User: The target is odorant binding protein 11 from Sirex.

Target sequence: MKSFFLICFLCISGTLAARPKAETKEECYKSSGLTADDVKAVKSSSLTPEQQKVLGAYFVCFLKDRGILSDNGHFDIEASKKDIEPEHLEIAQPVLEVCGKDEGSNALETTMKLLMCTKEKSGNVLFETLDLF

Starting minibinder: QSSLELALEELQNADDEGGAKEAVFIAMLAYIDKNGNADEAEEYVLKKAKTKKAKKSVKKYAKKFKKAFKKIKKKLQ

Predicted starting complex, target first:
């Protein structure tokens, strides 16, 4: 009976608190197949169509796992702000407000629109700031 | 048309402080991405601001941007 309580408590802890970004990243690297070379290609703006697909799968995984993106492609701007460290939020917020409003018809389309907009508005500054890889 | 040029256009047309802040911050980010210097970014954005209202917004919000950006750079070091 005491061991049963401990198991339930650990399960609740895993679901009640946002897990460290490092755990989300590890899971989404595995599920998407995103590699370090793909990340370099993002920063150099030289993505092949296959790399775009892999990058999209990575960020759909990342944003859903963190409660920011719904299955039907709703981007929750307020959830995104809460997931950003306070010292980074003031710089990130204007881009999130501009880029977070243009949703697609599904999770992948919304994610790709958001990534392209963020890259267009901030270049690599936000990708390097927000601990996304 | 570049993101920097679009942000400068939005700055000229901003109706409120929120829109002006967004425009200045995005212009600063776009410049820094290419050139890496926040003081140069402020100088460039100020030069490109065409109205007295836009120049006032640049002075106000570029100062706020640089303060926030310095905190990010300090923490990364």
């Amino acid at each position: 009976m005491k061991s049963f309580f401990l198991i339930c408590f650990l399960c609740i802890s895993g679901t009640l608190a946002a897990r460290p970004k490092a755990e989300t990243k590890e899971e989404c690297y595995k599920s998407s197949g995103l590699t370090a070379d793909d990340v370099k290609a993002v920063k150099s703006s030289s993505l092949t169509p296959e790399q775009q697909k892999v990058l999209g799968a990575y960020f759909v995984c990342f944003l859903k796992d963190r409660g920011i993106l719904s299955d039907n492609g709703h981007f929750d701007i307020e959830a995104s702000k809460k997931d950003i460290e306070p010292e980074h939020l003031e710089i990130a917020q204007p881009v999130l407000e501009v880029c977070g409003k243009d949703e697609g018809s599904n999770a992948l389309e919304t994610t790709m629109k958001l990534l392209m907009c963020t890259k267009e508005k901030s270049g690599n500054v936000l990708f390097e700031t927000l601990d996304l890889f | 048309q570049s993101s920097l040029e679009l942000a400068l256009e939005e700055l000229q047309n901003a109706d409120d402080e929120g829109g002006a802040k967004e425009a200045v911050f995005i212009a600063m980010l776009a410049y820094i991405d290419k050139n890496g210097n926040a003081d140069e970014a402020e100088e460039y954005v100020l030069k490109k601001a065409k109205t007295k209202k836009a120049k006032k917004s640049v002075k106000k919000y570029a100062k706020k941007f640089k303060k926030a950006f310095k905190k990010i750079k300090k923490k990364l070091q």

Model: Every structure and binding outcome discussed here comes from computation, not from experiment.

User: The first variant combines Ser3Leu, Ile26Met and Ala30Ser. The binder's Ser3 hydrogen-bonds to the target's Glu120 backbone, Ile26 rests against the target's Val98 and Lys121, and Ala30 grazes Lys121. Does the binder stick better?

Model: No, predicted binding is far worse. The variant has no reliable bound position, so its contacts can't be read and no single substitution can be blamed. The starting design stays.

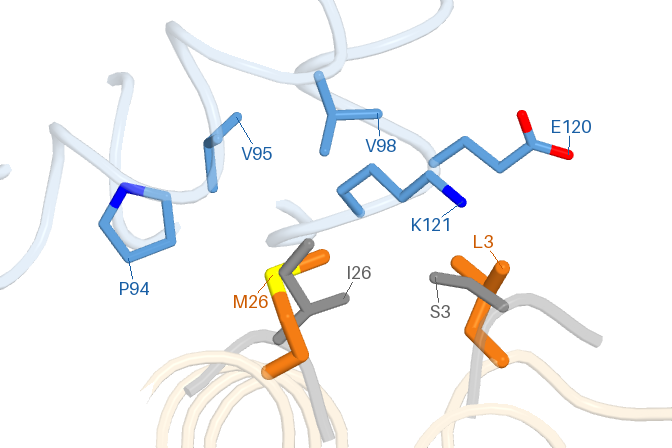
Ile26Met and Ser3Leu near the target's Val98, Glu120 and Lys121, with old side chains gray, new ones orange and target residues blue. These views use one predicted model apiece and draw its polar contacts as dashes; only those that persist from model to model count as bonds in the text.

User: Would binding be better or worse with Ala30Gln alone, replacing that helix 2 alanine at the fringe of the target's Lys121?

Model: Better, as modelled. Gln30 lies against Lys121 and hydrogen-bonds to the target's backbone at Glu120 and Lys121. Its longer side chain and amide tip probably reach partners that alanine cannot. This becomes the best design so far.

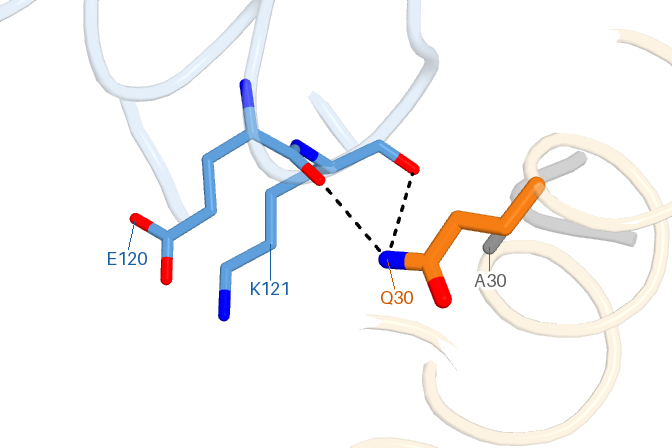
Ala30Gln beside the target's Glu120 and Lys121.

User: Where does a variant with Ile26Val, Gln30Met and Phe65Met land relative to that? Ile26 and Gln30 both meet the target's Lys121, and Phe65, on helix 4, covers its Ile91.

Model: Below it, in the predictions. Val26 still touches Lys121, and Met30 spreads over the target's Lys121, Ser122 and Gly123 without glutamine's hydrogen bonds. Met65 hardly reaches Ile91. Either loss could contribute, and the variant is dropped.

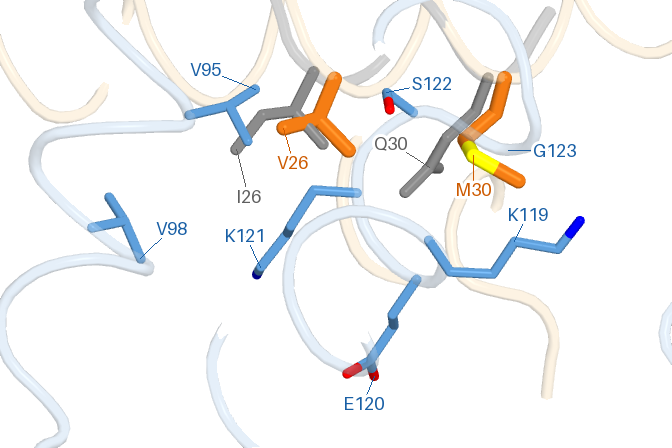
Gln30Met and Ile26Val with the target's Val98, Glu120, Lys121 and Ser122.

User: Gln30Ala removes the hydrogen-bonding glutamine, and Ile72Leu changes a helix 4 residue lying on the target's His88, Ile91 and Thr129. Together, do they tighten or loosen binding?

Model: They loosen it greatly, by the look of the model. Ala30 gives up the backbone bonds, undoing the earlier gain. Leu72 keeps His88 and Thr129 but loses Ile91, so its different branching may add to the cost. Gln30 and Ile72 stay.

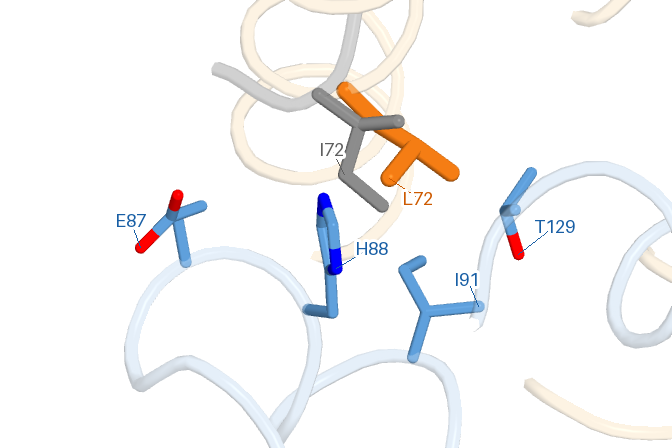
Ile72Leu with the target's His88, Ile91 and Thr129.

User: Leu6, on the binder's helix 1, has no lasting contact with the target. Is it true that Leu6Glu leaves binding unaffected?

Model: Yes, it is predicted to be essentially unaffected. Glu6 sits near the target's Glu120, also negative, but solvent probably softens the repulsion at this edge. The substitution isn't kept.

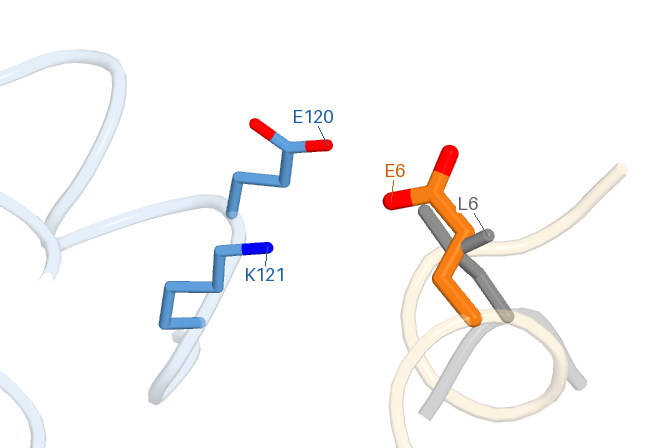
Leu6Glu near the target's Glu120 and Lys121.

User: Do Gly18His and Lys21Tyr make the binder stick better? Gly18 has no steady partner, while Lys21 forms a salt bridge with the target's Glu90.

Model: Yes, computed binding improves. Tyr21 trades the salt bridge for contact with the target's Pro94, and His18 has no steady partner here. Aromatic rings often sit well on proline, which may be worth more than an exposed charge pair, though the substitutions aren't separated. Both join the best design so far.

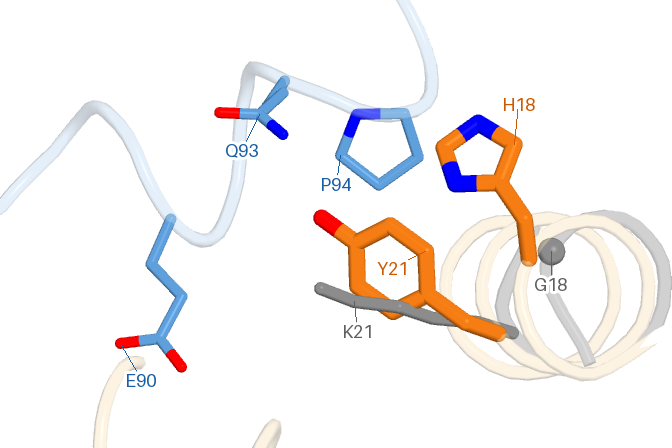
Lys21Tyr and Gly18His with the target's Glu90, Gln93 and Pro94.

User: Would binding be better or worse after Glu22Arg, Ile26Val and Phe69Leu? Glu22 touches the target's Pro94, Ile26 its Val98 and Lys121, and Phe69 just brushes its Ile91 and Val125.

Model: Worse, according to the prediction. Arg22 adds Val98 and a salt bridge to the target's Glu97, and Leu69 settles on Ile91, while Val26 loses Val98. The shorter valine may matter, but the contacts mostly grow and don't explain the decline. None is kept.

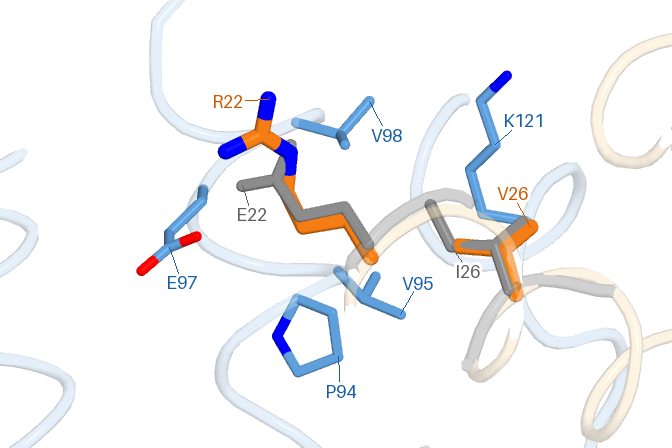
Glu22Arg and Ile26Val with the target's Pro94, Glu97, Val98 and Lys121.

User: Where does the combination of Tyr21Phe, Phe25Tyr and Ala68Lys land? Tyr21 rests on the target's Pro94, Phe25 on its Glu90, Ile91 and Pro94, and Ala68 on its Glu90 and Ile91.

Model: On par with the best design so far, as computed. All those contacts persist, and Tyr25 adds a hydrogen bond to Glu90 without evident benefit. Phe21 still meets Pro94, suggesting that the ring matters more than the hydroxyl. Nothing carries forward.

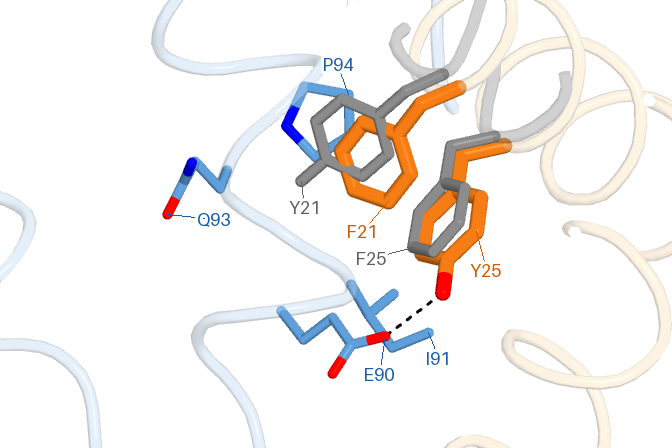
Phe25Tyr and Tyr21Phe with the target's Glu90, Ile91 and Pro94.

User: With Gln30Asp and Phe69Leu, is binding tightened or loosened? Gln30 bonds to the target's backbone at Glu120 and Lys121, and Phe69 skims its Ile91 and Val125.

Model: Sharply loosened, in the model. Leu69 contacts Ile91, but Asp30 scarcely reaches Glu120 or Lys121. Aspartate is shorter, negative and unable to donate hydrogen bonds to backbone carbonyls. That is a plausible cause, although Leu69 may share the blame. Both are dropped.

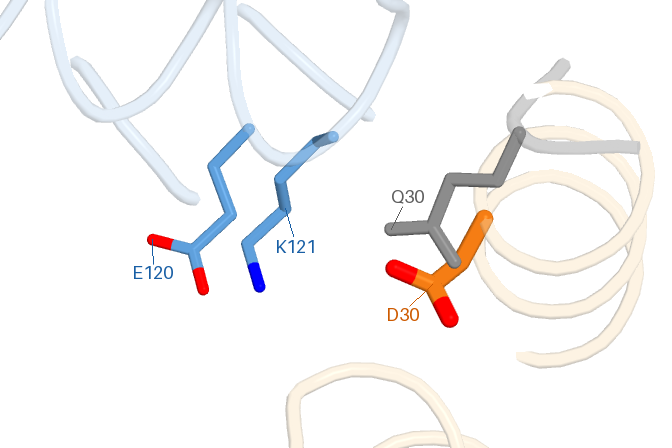
Gln30Asp beside the target's Glu120 and Lys121.

User: Is binding unaffected by Gln30Glu, Ile72Tyr and Leu76Gln? Gln30 has its backbone bonds, Ile72 touches the target's His88, Ile91 and Thr129, and Leu76 has no regular contact.

Model: No, it is expected to drop steeply. Glu30 still lies on the target's Lys121 but loses the hydrogen bonds, despite matching glutamine's length. Tyr72 retains only Thr129, perhaps being too bulky, and Gln76 grazes the target's Glu128. With two sites disturbed, the cost can't be divided. The variant is set aside.

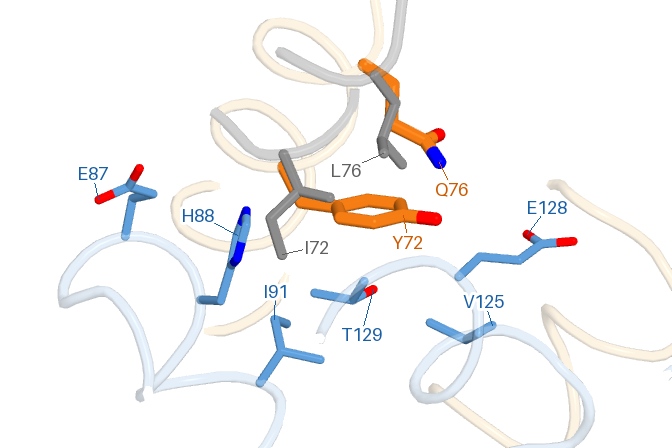
Ile72Tyr and Leu76Gln with the target's His88, Ile91, Glu128 and Thr129.

User: Do Tyr21Lys, Phe25Asn and Leu29Trp improve binding? Tyr21 sits on the target's Pro94, Phe25 on its Glu90, Ile91 and Pro94, and Leu29 on its Ser122 and Val125.

Model: No, modelled binding gets much worse. Lys21 regains the Glu90 salt bridge but leaves Pro94, and Asn25 bonds to the Glu90 backbone but leaves Ile91. Trp29 reaches the target's Ile91 and Leu126, while the binder's Asp33 loses its bond to the target's Asn124 backbone. Lost nonpolar cover and crowding could both contribute. None is kept.

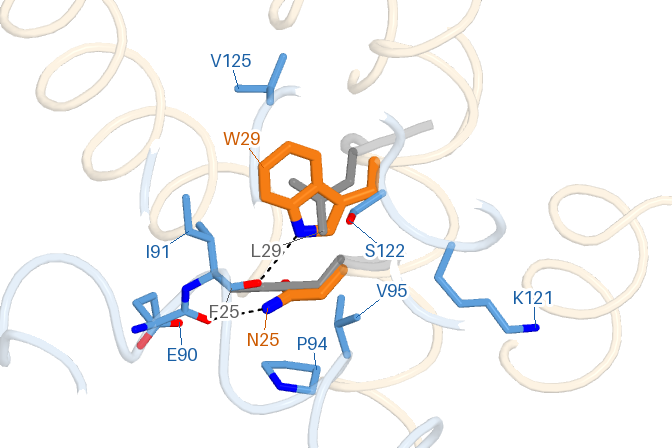
Leu29Trp and Phe25Asn with the target's Ile91, Pro94, Ser122 and Val125.

User: Would Gln12Asn with Ala68Ser bind better or worse? Gln12 makes no steady contact, and Ala68 touches the target's Glu90 and Ile91.

Model: Neither, the prediction is similar. Asn12 also has no partner, while Ser68 keeps Ile91 and hydrogen-bonds to Glu90. Such a bond may merely replace one with water. The best design so far is unchanged.

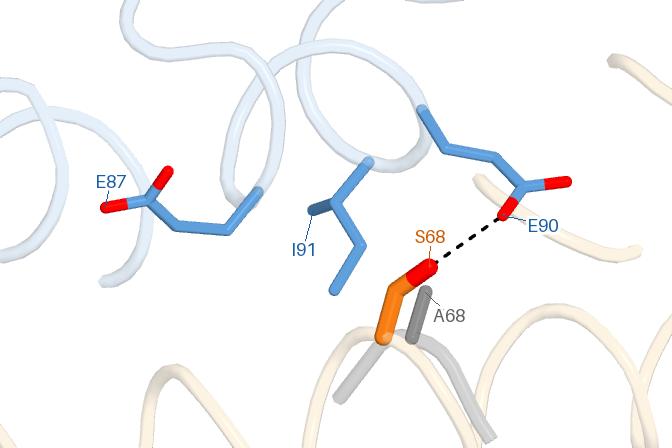
Ala68Ser with the target's Glu87, Glu90 and Ile91.

User: Where does a variant with Gly19Glu, Glu22Ile and Phe25Thr land? Gly19 has no steady contact, Glu22 touches the target's Pro94, and Phe25 covers its Glu90, Ile91 and Pro94.

Model: Above the best design so far, as predicted, so all three carry forward. Glu19 finds no partner, Ile22 rests on Pro94, and Thr25 keeps Ile91 and Pro94. The binder's Tyr21 now touches Glu90 and bonds to its backbone, and His18 bonds to the target's Glu97, though those bonds also appear in weaker variants. Isoleucine may suit proline better, and replacing glycine may steady the helix, but no substitution can be credited alone.

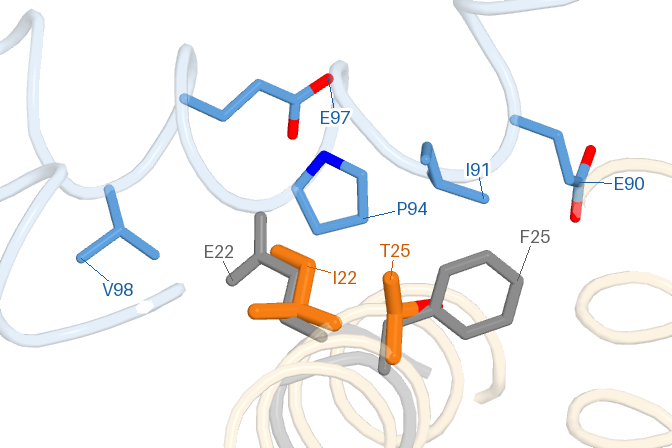
Phe25Thr and Glu22Ile with the target's Glu90, Ile91, Pro94 and Glu97.

User: Do Ile26Trp, Gln30Ile and Leu76Lys tighten or loosen binding? Ile26 and Gln30 meet the target's Lys121, Gln30 with its backbone bonds, and Leu76 brushes the target's Glu128 and Thr129.

Model: Seemingly neither, in the model. Trp26 stays on Lys121, Ile30 lies against Lys121 and the target's Ser122, and Lys76 bonds to the Glu128 backbone. Glutamine's hydrogen bonds are therefore not indispensable, perhaps because packing and the new bond compensate. The variant isn't adopted.

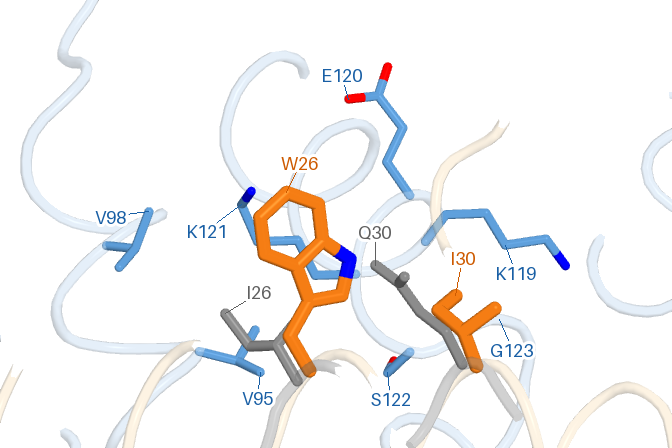
Gln30Ile and Ile26Trp with the target's Val98, Lys121 and Ser122.

User: Is it true that Asp33Thr and Phe69Trp leave binding unaffected? Asp33 touches the target's Gly123 and bonds to its Asn124 backbone, while Phe69 skims its Ile91 and Val125.

Model: Yes, computed binding hardly moves. Thr33 loses that bond and shifts to the target's Ser122, while Trp69 makes fuller contact with Ile91 and Val125. The binder's Lys75 also loses a salt bridge to the target's Glu87. Gains and losses may cancel, and neither substitution is kept.

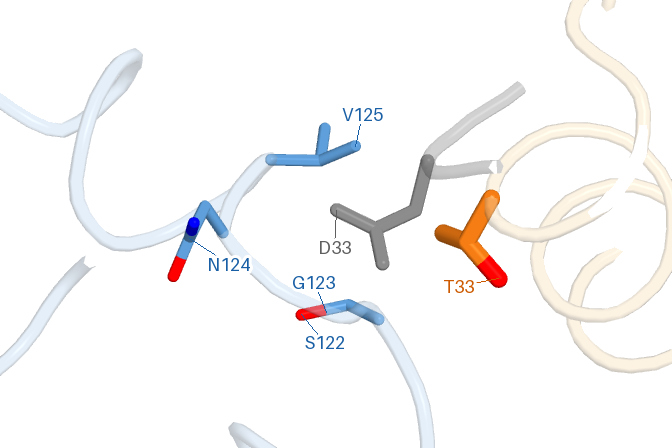
Asp33Thr with the target's Ser122, Gly123, Asn124 and Val125.

User: Do His18Gly, Tyr21Gln and Ala68Lys make the binder stick better? His18 bonds to the target's Glu97, Tyr21 holds its Glu90 and Pro94, and Ala68 touches its Glu90.

Model: No, they weaken predicted binding. Gly18 loses Glu97, and Gln21 hydrogen-bonds to Glu90 but abandons Pro94. Lys68 still touches Glu90 and appeared earlier in a neutral variant, so positions 18 and 21 are the likelier causes. His18 and Tyr21 stay.

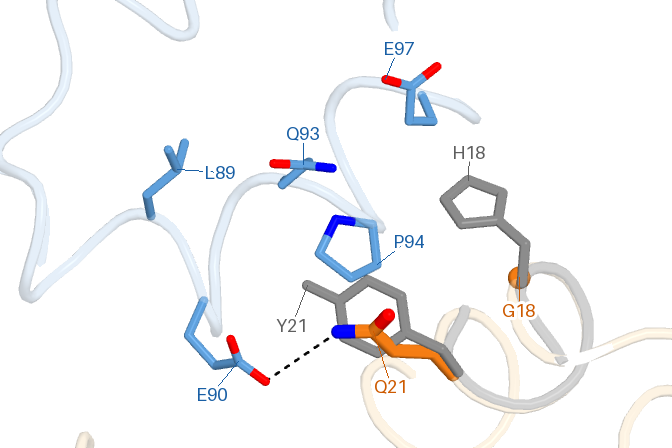
Tyr21Gln and His18Gly with the target's Glu90, Pro94 and Glu97.

User: Would binding be better or worse after His18Asn, Ile26Gln and Ile32Phe? His18 bonds to the target's Glu97, Ile26 leans on its Lys121, and Ile32 grazes its Val125.

Model: Much worse, as modelled. Phe32 gains contact with Val125, but Asn18 loses the hydrogen bond and Gln26 only skims the target's Pro94, Val98 and Lys121. A polar amide probably suits that largely hydrocarbon surface poorly, though its effect isn't isolated. All three are dropped.

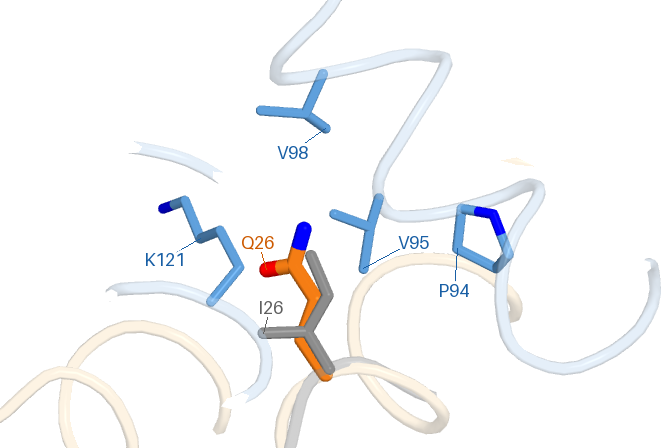
Ile26Gln with the target's Pro94, Val95, Val98 and Lys121.

User: Where does Leu29Trp alone land? Leu29 sits against the target's Ser122 and Val125.

Model: Below the best design so far, in the predictions. Trp29 keeps both contacts, adds the target's Ile91 and Leu126, and bonds to the Ile91 backbone. Yet the binder's Asp33 again loses its bond to the target's Asn124. The large ring probably displaces its neighbors, costing more than it adds. Leu29 stays.

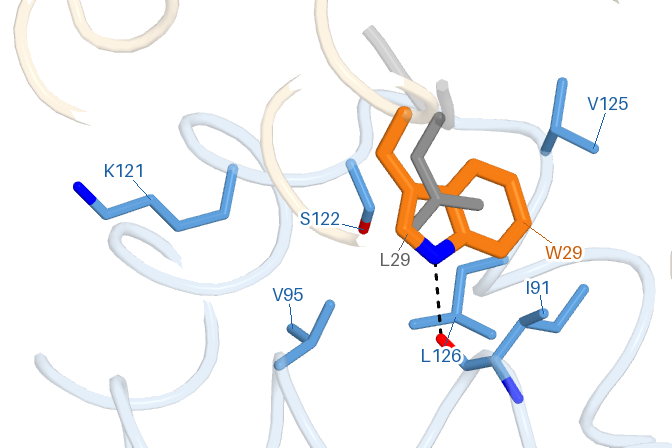
Leu29Trp with the target's Ile91, Ser122, Val125 and Leu126.

User: Which design is best overall?

Model: The one carrying Gly18His, Gly19Glu, Lys21Tyr, Glu22Ile, Phe25Thr and Ala30Gln. It is predicted to bind far better than the starting design, with a confidently modelled interface.

Its sequence: QSSLELALEELQNADDEHEAYIAVTIAMLQYIDKNGNADEAEEYVLKKAKTKKAKKSVKKYAKKFKKAFKKIKKKLQ

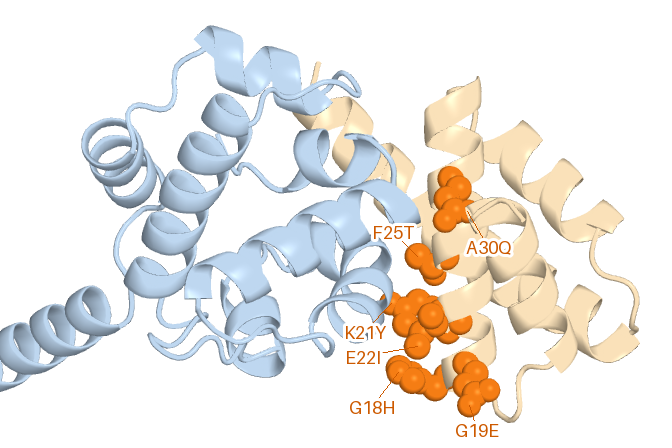
The whole final complex, with the target pale blue, the binder pale orange and side chains that differ from the start as orange spheres.

User: What does this target want from a binder?

Model: The predictions favor a binder whose helices 2 and 4 cover the target's Ile91, Pro94, Lys121 and Val125, with hydrogen bonds around the edges. On helix 2, they favor an aromatic ring at 21, with Ile22 and Thr25 alongside it on Pro94, a sizeable nonpolar residue at 26, and leucine at 29. Gln30, bonding to the target's backbone at Glu120 and Lys121, is the only gain traced to a single substitution, although isoleucine is tolerated there alongside other changes. His18 and Asp33 supply outer bonds to the target's Glu97 and Asn124. On helix 4, Phe65 and Ile72 cover Ile91, while position 68 accepts several side chains.

The predictions disfavor tryptophan at 29 and, with less certainty because the substitutions came in groups, small or acidic residues at 30, valine or glutamine at 26, lysine or glutamine at 21, and leucine or tyrosine at 72. Extra salt bridges and hydrogen bonds don't reliably improve modelled binding, so side chains that fit without unsettling their neighbors look the better choice.